Researcher: The target is a DUF1653 domain-containing protein from the Terrabacteria group.
Target sequence: MQELQIGRVYRHFKGDYYLVEGLAHDSESGVPCVIYRKLYGDGGLWVRPLEMFLSRVDREKYPEVRQEYRFQLQEIASVAHHGE
Starting binder: RRVVDEEQFERLLRIFQQEYELFERNGIPLEEIFEVFRLIFGGQDDLAERFRERMTRFVEERR

Computed backbone of the complex, before any changes:
Amino acid sequence: MQELQIGRVYRHFKGDYYLVEGLAHDSESGVPCVIYRKLYGDGGLWVRPLEMFLSRVDREKYPEVRQEYRFQLQEIASVAHHGE
Amino acid sequence: RRVVDEEQFERLLRIFQQEYELFERNGIPLEEIFEVFRLIFGGQDDLAERFRERMTRFVEERR
């Protein structure tokens, strides 16, 4: 299971980008939810349960999608490539 | 098409400036932010360099 990276950008498998701004708990159910912002259009704020945000793409439904997770962390090669 | 790119550039720049404290609080290096911006605009190097210049100036002015 992947860990949520606050302050980092994720790509939804449909091609749009989102910035994860934080994690909050539903005050009634206690369910942890991701707070994320659209990096397109009106820049609106959205919320989704953490488990749903971190879930994988259903390969049977979307066999053409190469992305493993529904929201994929965008790792930057220049930052990650430092050791031999 | 260029006009649309300019409006999108300014909007996204404003978002990233507004979120600067979030990036700093979570230890996100500016270099990573620059590269993510480049990804969003499909590798348009001129826009990425403008973003780098504008964001660097923004950070320096806040000191």

Modeller: Every structure and binding effect here is computed, not measured.

Researcher: Take L12M, N26K, I28M and E35D. Leu12 touches target Leu39, Asn26 target Ile6, Ile28 target Gly7 and Arg8, and Glu35 target Ile76. Does predicted binding improve on the start?

Modeller: No, it declines, so the start remains the reference. Met12 adds target Tyr40 and Lys26 hydrogen-bonds to target Arg8's backbone, but Met28 leaves Gly7 and binder Glu32 loses its salt bridge with Arg8. Those losses may outweigh the gains.

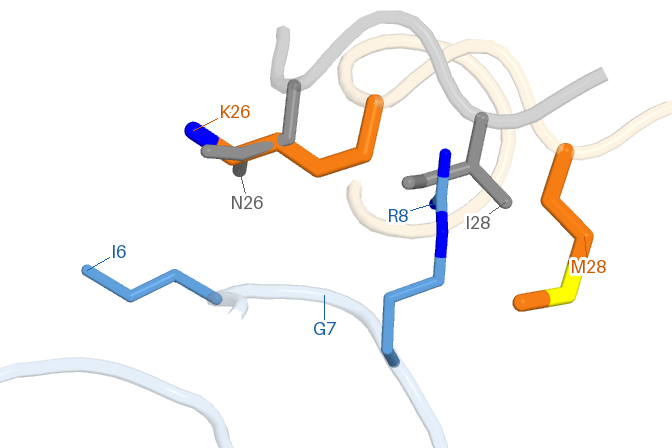
I28M and N26K by target Ile6, Gly7 and Arg8, with old side chains gray, new ones orange and target residues blue. These views use one predicted model apiece and draw its polar contacts as dashes; the description keeps to bonds found in a majority of the models.

Researcher: Loop residue Val4 has no steady target contact. Does V4Y compromise recognition?

Modeller: No, predicted recognition improves, making this the reference. Tyr4 packs against target Tyr40 and hydrogen-bonds to target Leu39's backbone. Binder Arg2 gains a salt bridge with target Asp16, and binder Arg11 a hydrogen bond to target Gly41's backbone. The longer, aromatic side chain probably anchors the binder's N-terminal end.

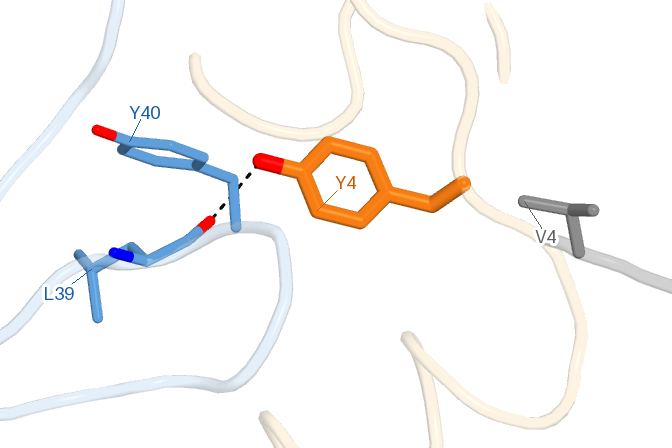
V4Y by target Leu39 and Tyr40, with the old binder laid onto the new pose.

Researcher: In the first helix, Glu19 lies against the like-charged target Glu21, and Phe23 against target Gly7 and Leu19. How would E19F with F23L change engagement?

Modeller: Predicted engagement weakens greatly. Phe19 reaches Gly7, Leu19 and Glu21, but Leu23 keeps only Gly7, and binder Leu22 and Asn26 lose contacts. The bulky ring at 19 may disturb the helix's fit.

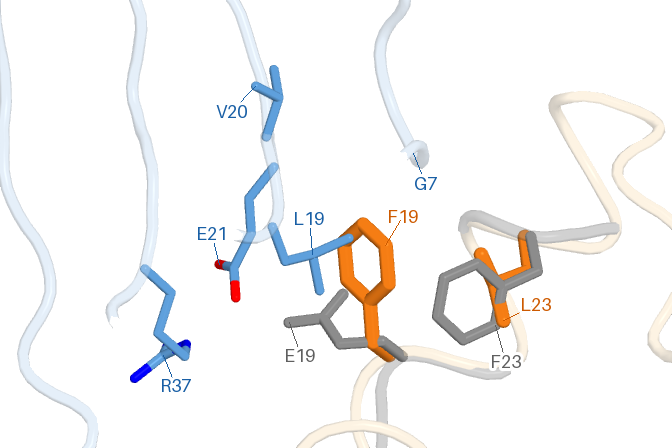
E19F and F23L by target Gly7, Leu19 and Glu21.

Researcher: Arg2 pairs with target Asp16 and touches target Tyr40, while Phe23 covers target Gly7 and Leu19. Do R2I and F23M improve predicted binding over the reference?

Modeller: No, it falls sharply. Ile2 keeps Tyr40 but cannot form the salt bridge, and Met23 keeps only Leu19. The lost charge pair is a plausible cause, though neither edit is isolated.

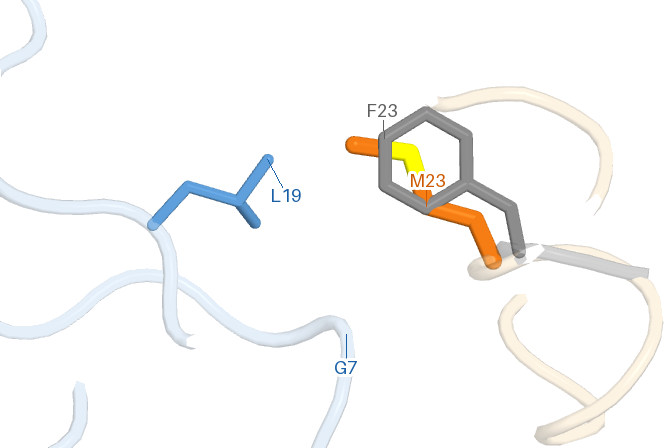
F23M by target Gly7 and Leu19.

Researcher: Consider Q8K, F16N, E19W and I28Y. Gln8 grazes target Gly41, Phe16 lies on target Leu19 and Leu39, Glu19 on target Glu21, and Ile28 on target Gly7 and Arg8. Is recognition compromised?

Modeller: Yes, severely in the prediction, with no reliable binding position. Losing Phe16's hydrophobic cover while adding large rings elsewhere may spoil the fit.

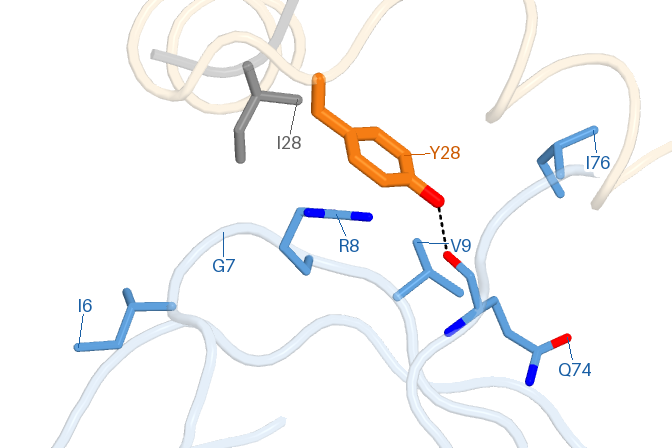
I28Y by target Gly7, Arg8 and Val9.

Researcher: Val36, in the second helix, touches target Val9 and Ile76. What does V36I do to engagement?

Modeller: Predicted engagement is essentially unchanged, so the reference stands. Ile36 keeps both and adds target Gln74. This hydrophobic site seems to accept the extra carbon without rewarding it.

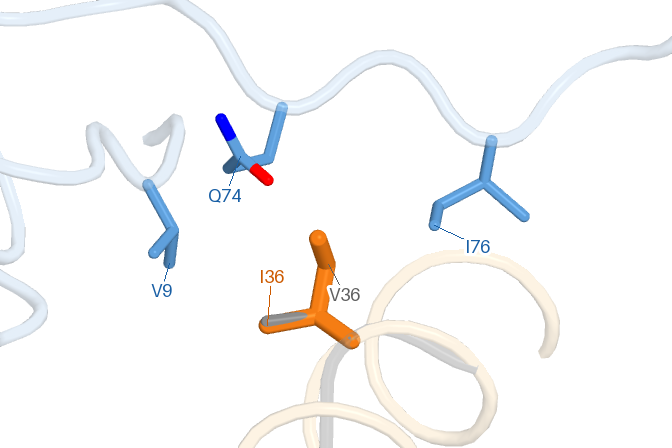
V36I by target Val9, Gln74 and Ile76.

Researcher: What about R2Y, I15V, E32N and L39I? Arg2 pairs with target Asp16 and Glu32 with target Arg8. Ile15 touches target Arg37, and binder Leu39 target Tyr17 and Gln74. Is predicted binding better?

Modeller: No, it declines. Tyr2 touches target Tyr40 and Gly41, and Val15 keeps Arg37, but Asn32 and Ile39 only skim the target. Losing the salt bridges and loosening the second helix probably contribute.

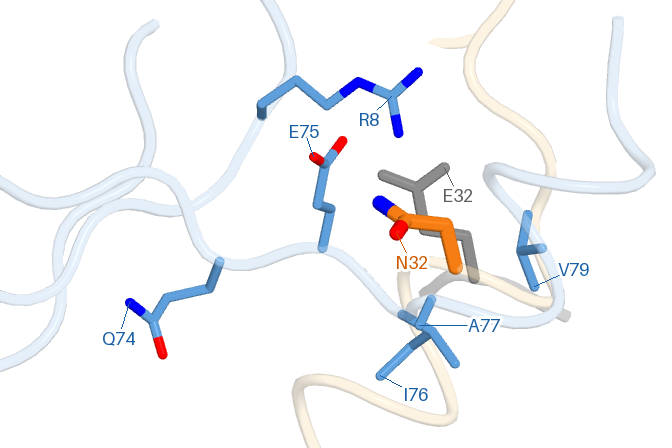
E32N by target Arg8, Glu75 and Ile76.

Researcher: Do R2M and L39N compromise recognition? Arg2 meets target Asp16 and Tyr40, and binder Leu39 target Tyr17 and Gln74.

Modeller: Yes, predicted recognition suffers. Met2 finds no steady partner, and polar Asn39 hardly reaches Tyr17. A new salt bridge between binder Glu19 and target Arg37 apparently cannot compensate.

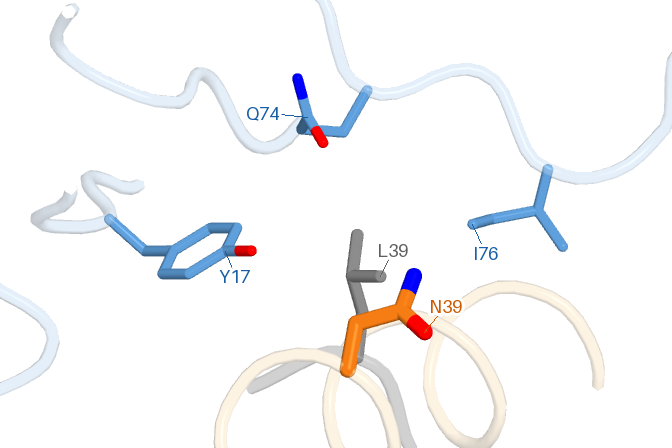
L39N by target Tyr17, Gln74 and Ile76.

Researcher: How would E19K, L22Q, F23H and L39G change engagement? Glu19 touches target Glu21, Leu22 target Gly7 and Glu21, Phe23 target Gly7 and Leu19, and binder Leu39 target Tyr17 and Gln74.

Modeller: Predicted engagement is far weaker, and the binder shifts. Lys19 forms a salt bridge with Glu21, but Gln22 and His23 lose steady contact and Gly39 only brushes Tyr17. The charge pair likely cannot replace so much hydrophobic packing.

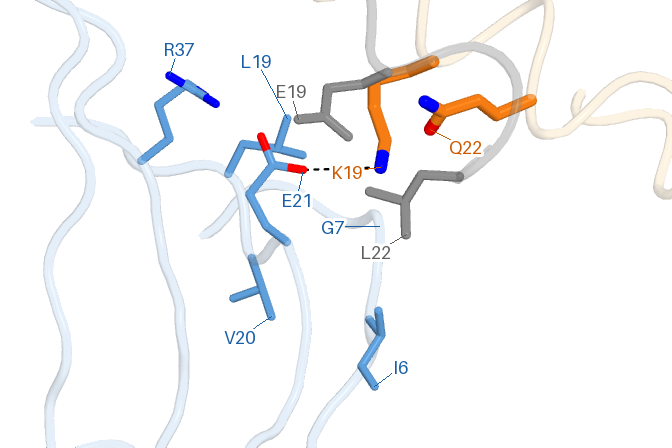
E19K and L22Q by target Gly7, Leu19 and Glu21.

Researcher: Phe16 rests on target Leu19 and Leu39, and Glu32 pairs with target Arg8. Do F16R and E32Q improve predicted binding?

Modeller: No, it drops steeply, leaving no dependable pose. Arginine would bring charge onto a hydrophobic patch near target Arg37, and glutamine cannot form the salt bridge. Either could contribute.

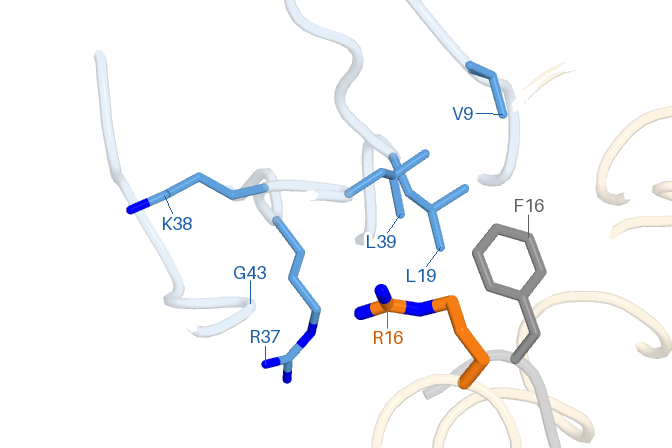
F16R by target Leu19, Arg37 and Leu39.

Researcher: Take R2E, L12S, E19D and E32W. The old residues meet target Asp16, Leu39, Glu21 and Arg8, respectively. Is recognition compromised?

Modeller: Yes, predicted recognition is far poorer, with no trustworthy placement. Glu2 could repel Asp16, and Ser12 offers little hydrophobic surface, but the causes cannot be separated.

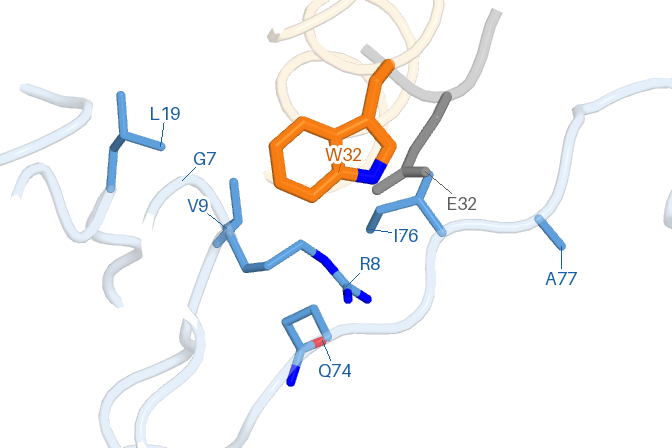
E32W by target Arg8, Val9 and Ile76.

Researcher: Tyr4 holds target Leu39's backbone and Tyr40, while Glu32 pairs with target Arg8. How would Y4F and E32Y change engagement?

Modeller: Predicted engagement stays about level, and the reference stands. Phe4 loses steady contact, while Tyr32 packs against target Arg8, Glu75 and Ile76 and hydrogen-bonds to the backbone of target Val9 and Gln74. Gains at 32 may offset losses at 4.

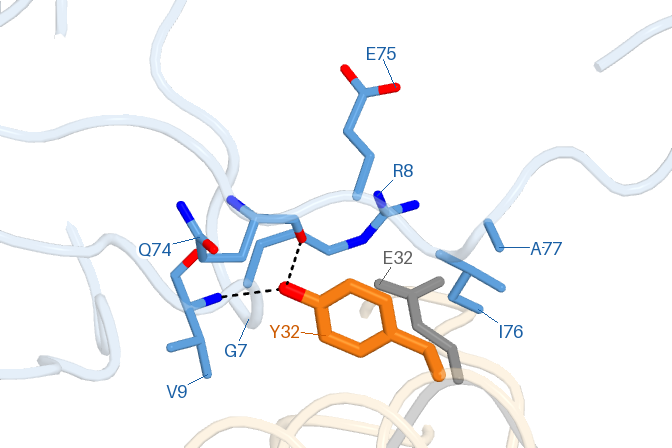
E32Y by target Arg8, Val9, Gln74 and Ile76.

Researcher: Glu19 sits against target Glu21, and loop residue Ile28 against target Gly7 and Arg8. Do E19T and I28V improve predicted binding?

Modeller: Yes, and this becomes the reference. Thr19 only grazes target Leu19 and Glu21, Val28 keeps both partners, and binder Glu32 gains target Ile76. Less charge repulsion or a better loop fit could be responsible.

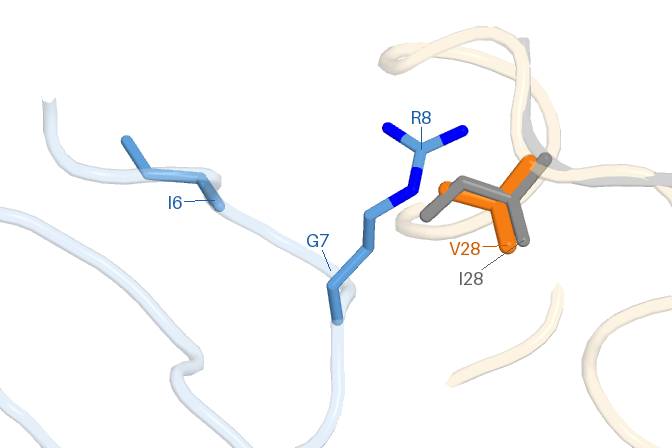
I28V by target Ile6, Gly7 and Arg8.

Researcher: Do Y4F, L12V, R14S and F23R compromise recognition? Tyr4 meets target Leu39 and Tyr40, Leu12 target Leu39, and Phe23 target Gly7 and Leu19. Arg14 has no steady partner.

Modeller: No, predicted recognition is about the same, so the reference stays. Val12 keeps Leu39, Arg23 keeps only Gly7, and Phe4 and Ser14 have no steady contact. The contacts don't explain why these losses cost so little.

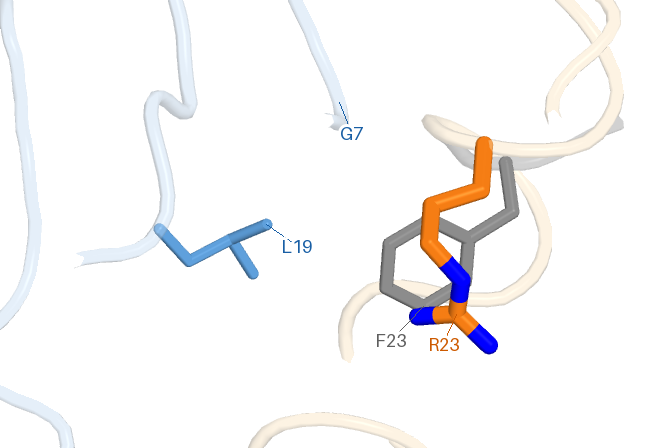
F23R by target Gly7 and Leu19.

Researcher: How would L12V, T19E, F23M and F41M change engagement? Leu12 touches target Leu39, Thr19 grazes target Leu19 and Glu21, Phe23 covers target Gly7 and Leu19, and Phe41 has no steady partner.

Modeller: Predicted engagement strengthens, giving a new reference. Val12 keeps Leu39, Glu19 packs against Leu19 and Glu21, Met23 touches Gly7, and Met41 stays off the target. No edit clearly explains the gain. Still, it suggests Glu19's charge is tolerable, and that R2I drove the earlier loss alongside F23M.

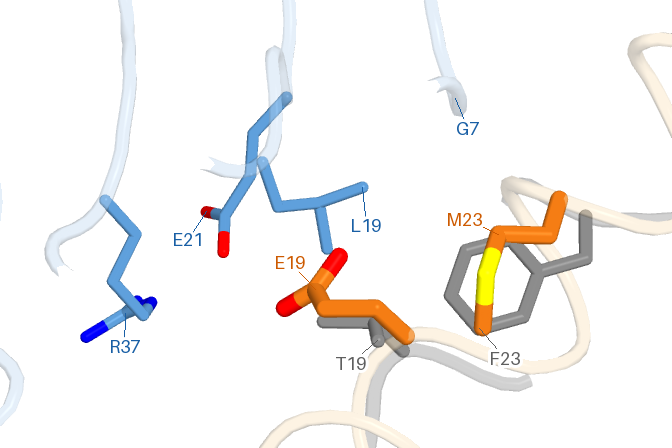
T19E and F23M by target Gly7, Leu19 and Glu21.

Researcher: Tyr4 meets target Leu39 and Tyr40, and Met23 target Gly7. Do Y4V and M23F improve predicted binding?

Modeller: No, it declines sharply. Phe23 regains target Leu19, but Val4 has no steady contact. Given what V4Y does alone, losing tyrosine is the likelier cause.

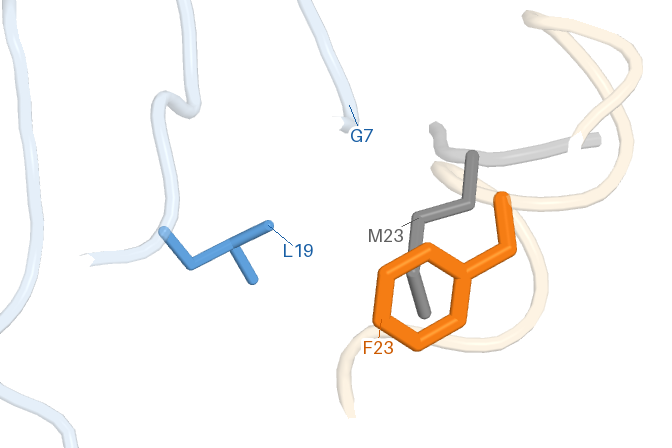
M23F by target Gly7 and Leu19.

Researcher: Which design is best overall?

Modeller: The one carrying V4Y, L12V, F23M, I28V and F41M. It is predicted to bind far better than the start, with a confidently modelled interface.
Final binder: RRVYDEEQFERVLRIFQQEYELMERNGVPLEEIFEVFRLIMGGQDDLAERFRERMTRFVEERR

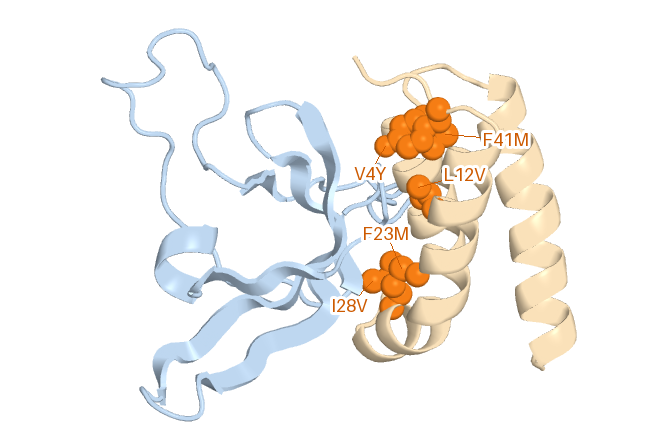
The final complex, with the target pale blue, the binder pale orange and side chains that differ from the start as orange spheres.

Researcher: What does this target want from a binder?

Modeller: The predictions favor an N-terminal anchor, with Arg2 against target Asp16 and Tyr4 against target Leu39 and Tyr40. Tyrosine is the only gain traced to a single edit, although variants with phenylalanine there hold level.

Along the first helix, they favor Phe16 and leucine or valine at 12 over target Leu39, with Leu22 near target Ile6 and Glu21. Position 19 accepts glutamate or threonine, and 23 phenylalanine or methionine. Beyond that helix, they favor compact Val28 and either glutamate or tyrosine at 32 beside target Arg8, valine or isoleucine at 36 over target Val9 and Ile76, and leucine at 39 against target Tyr17.

They disfavor replacing Arg2 or binder Leu39, polar residues at 16, large rings at 19 and valine at 4. That evidence comes mostly from combined edits, so each warning is an inference.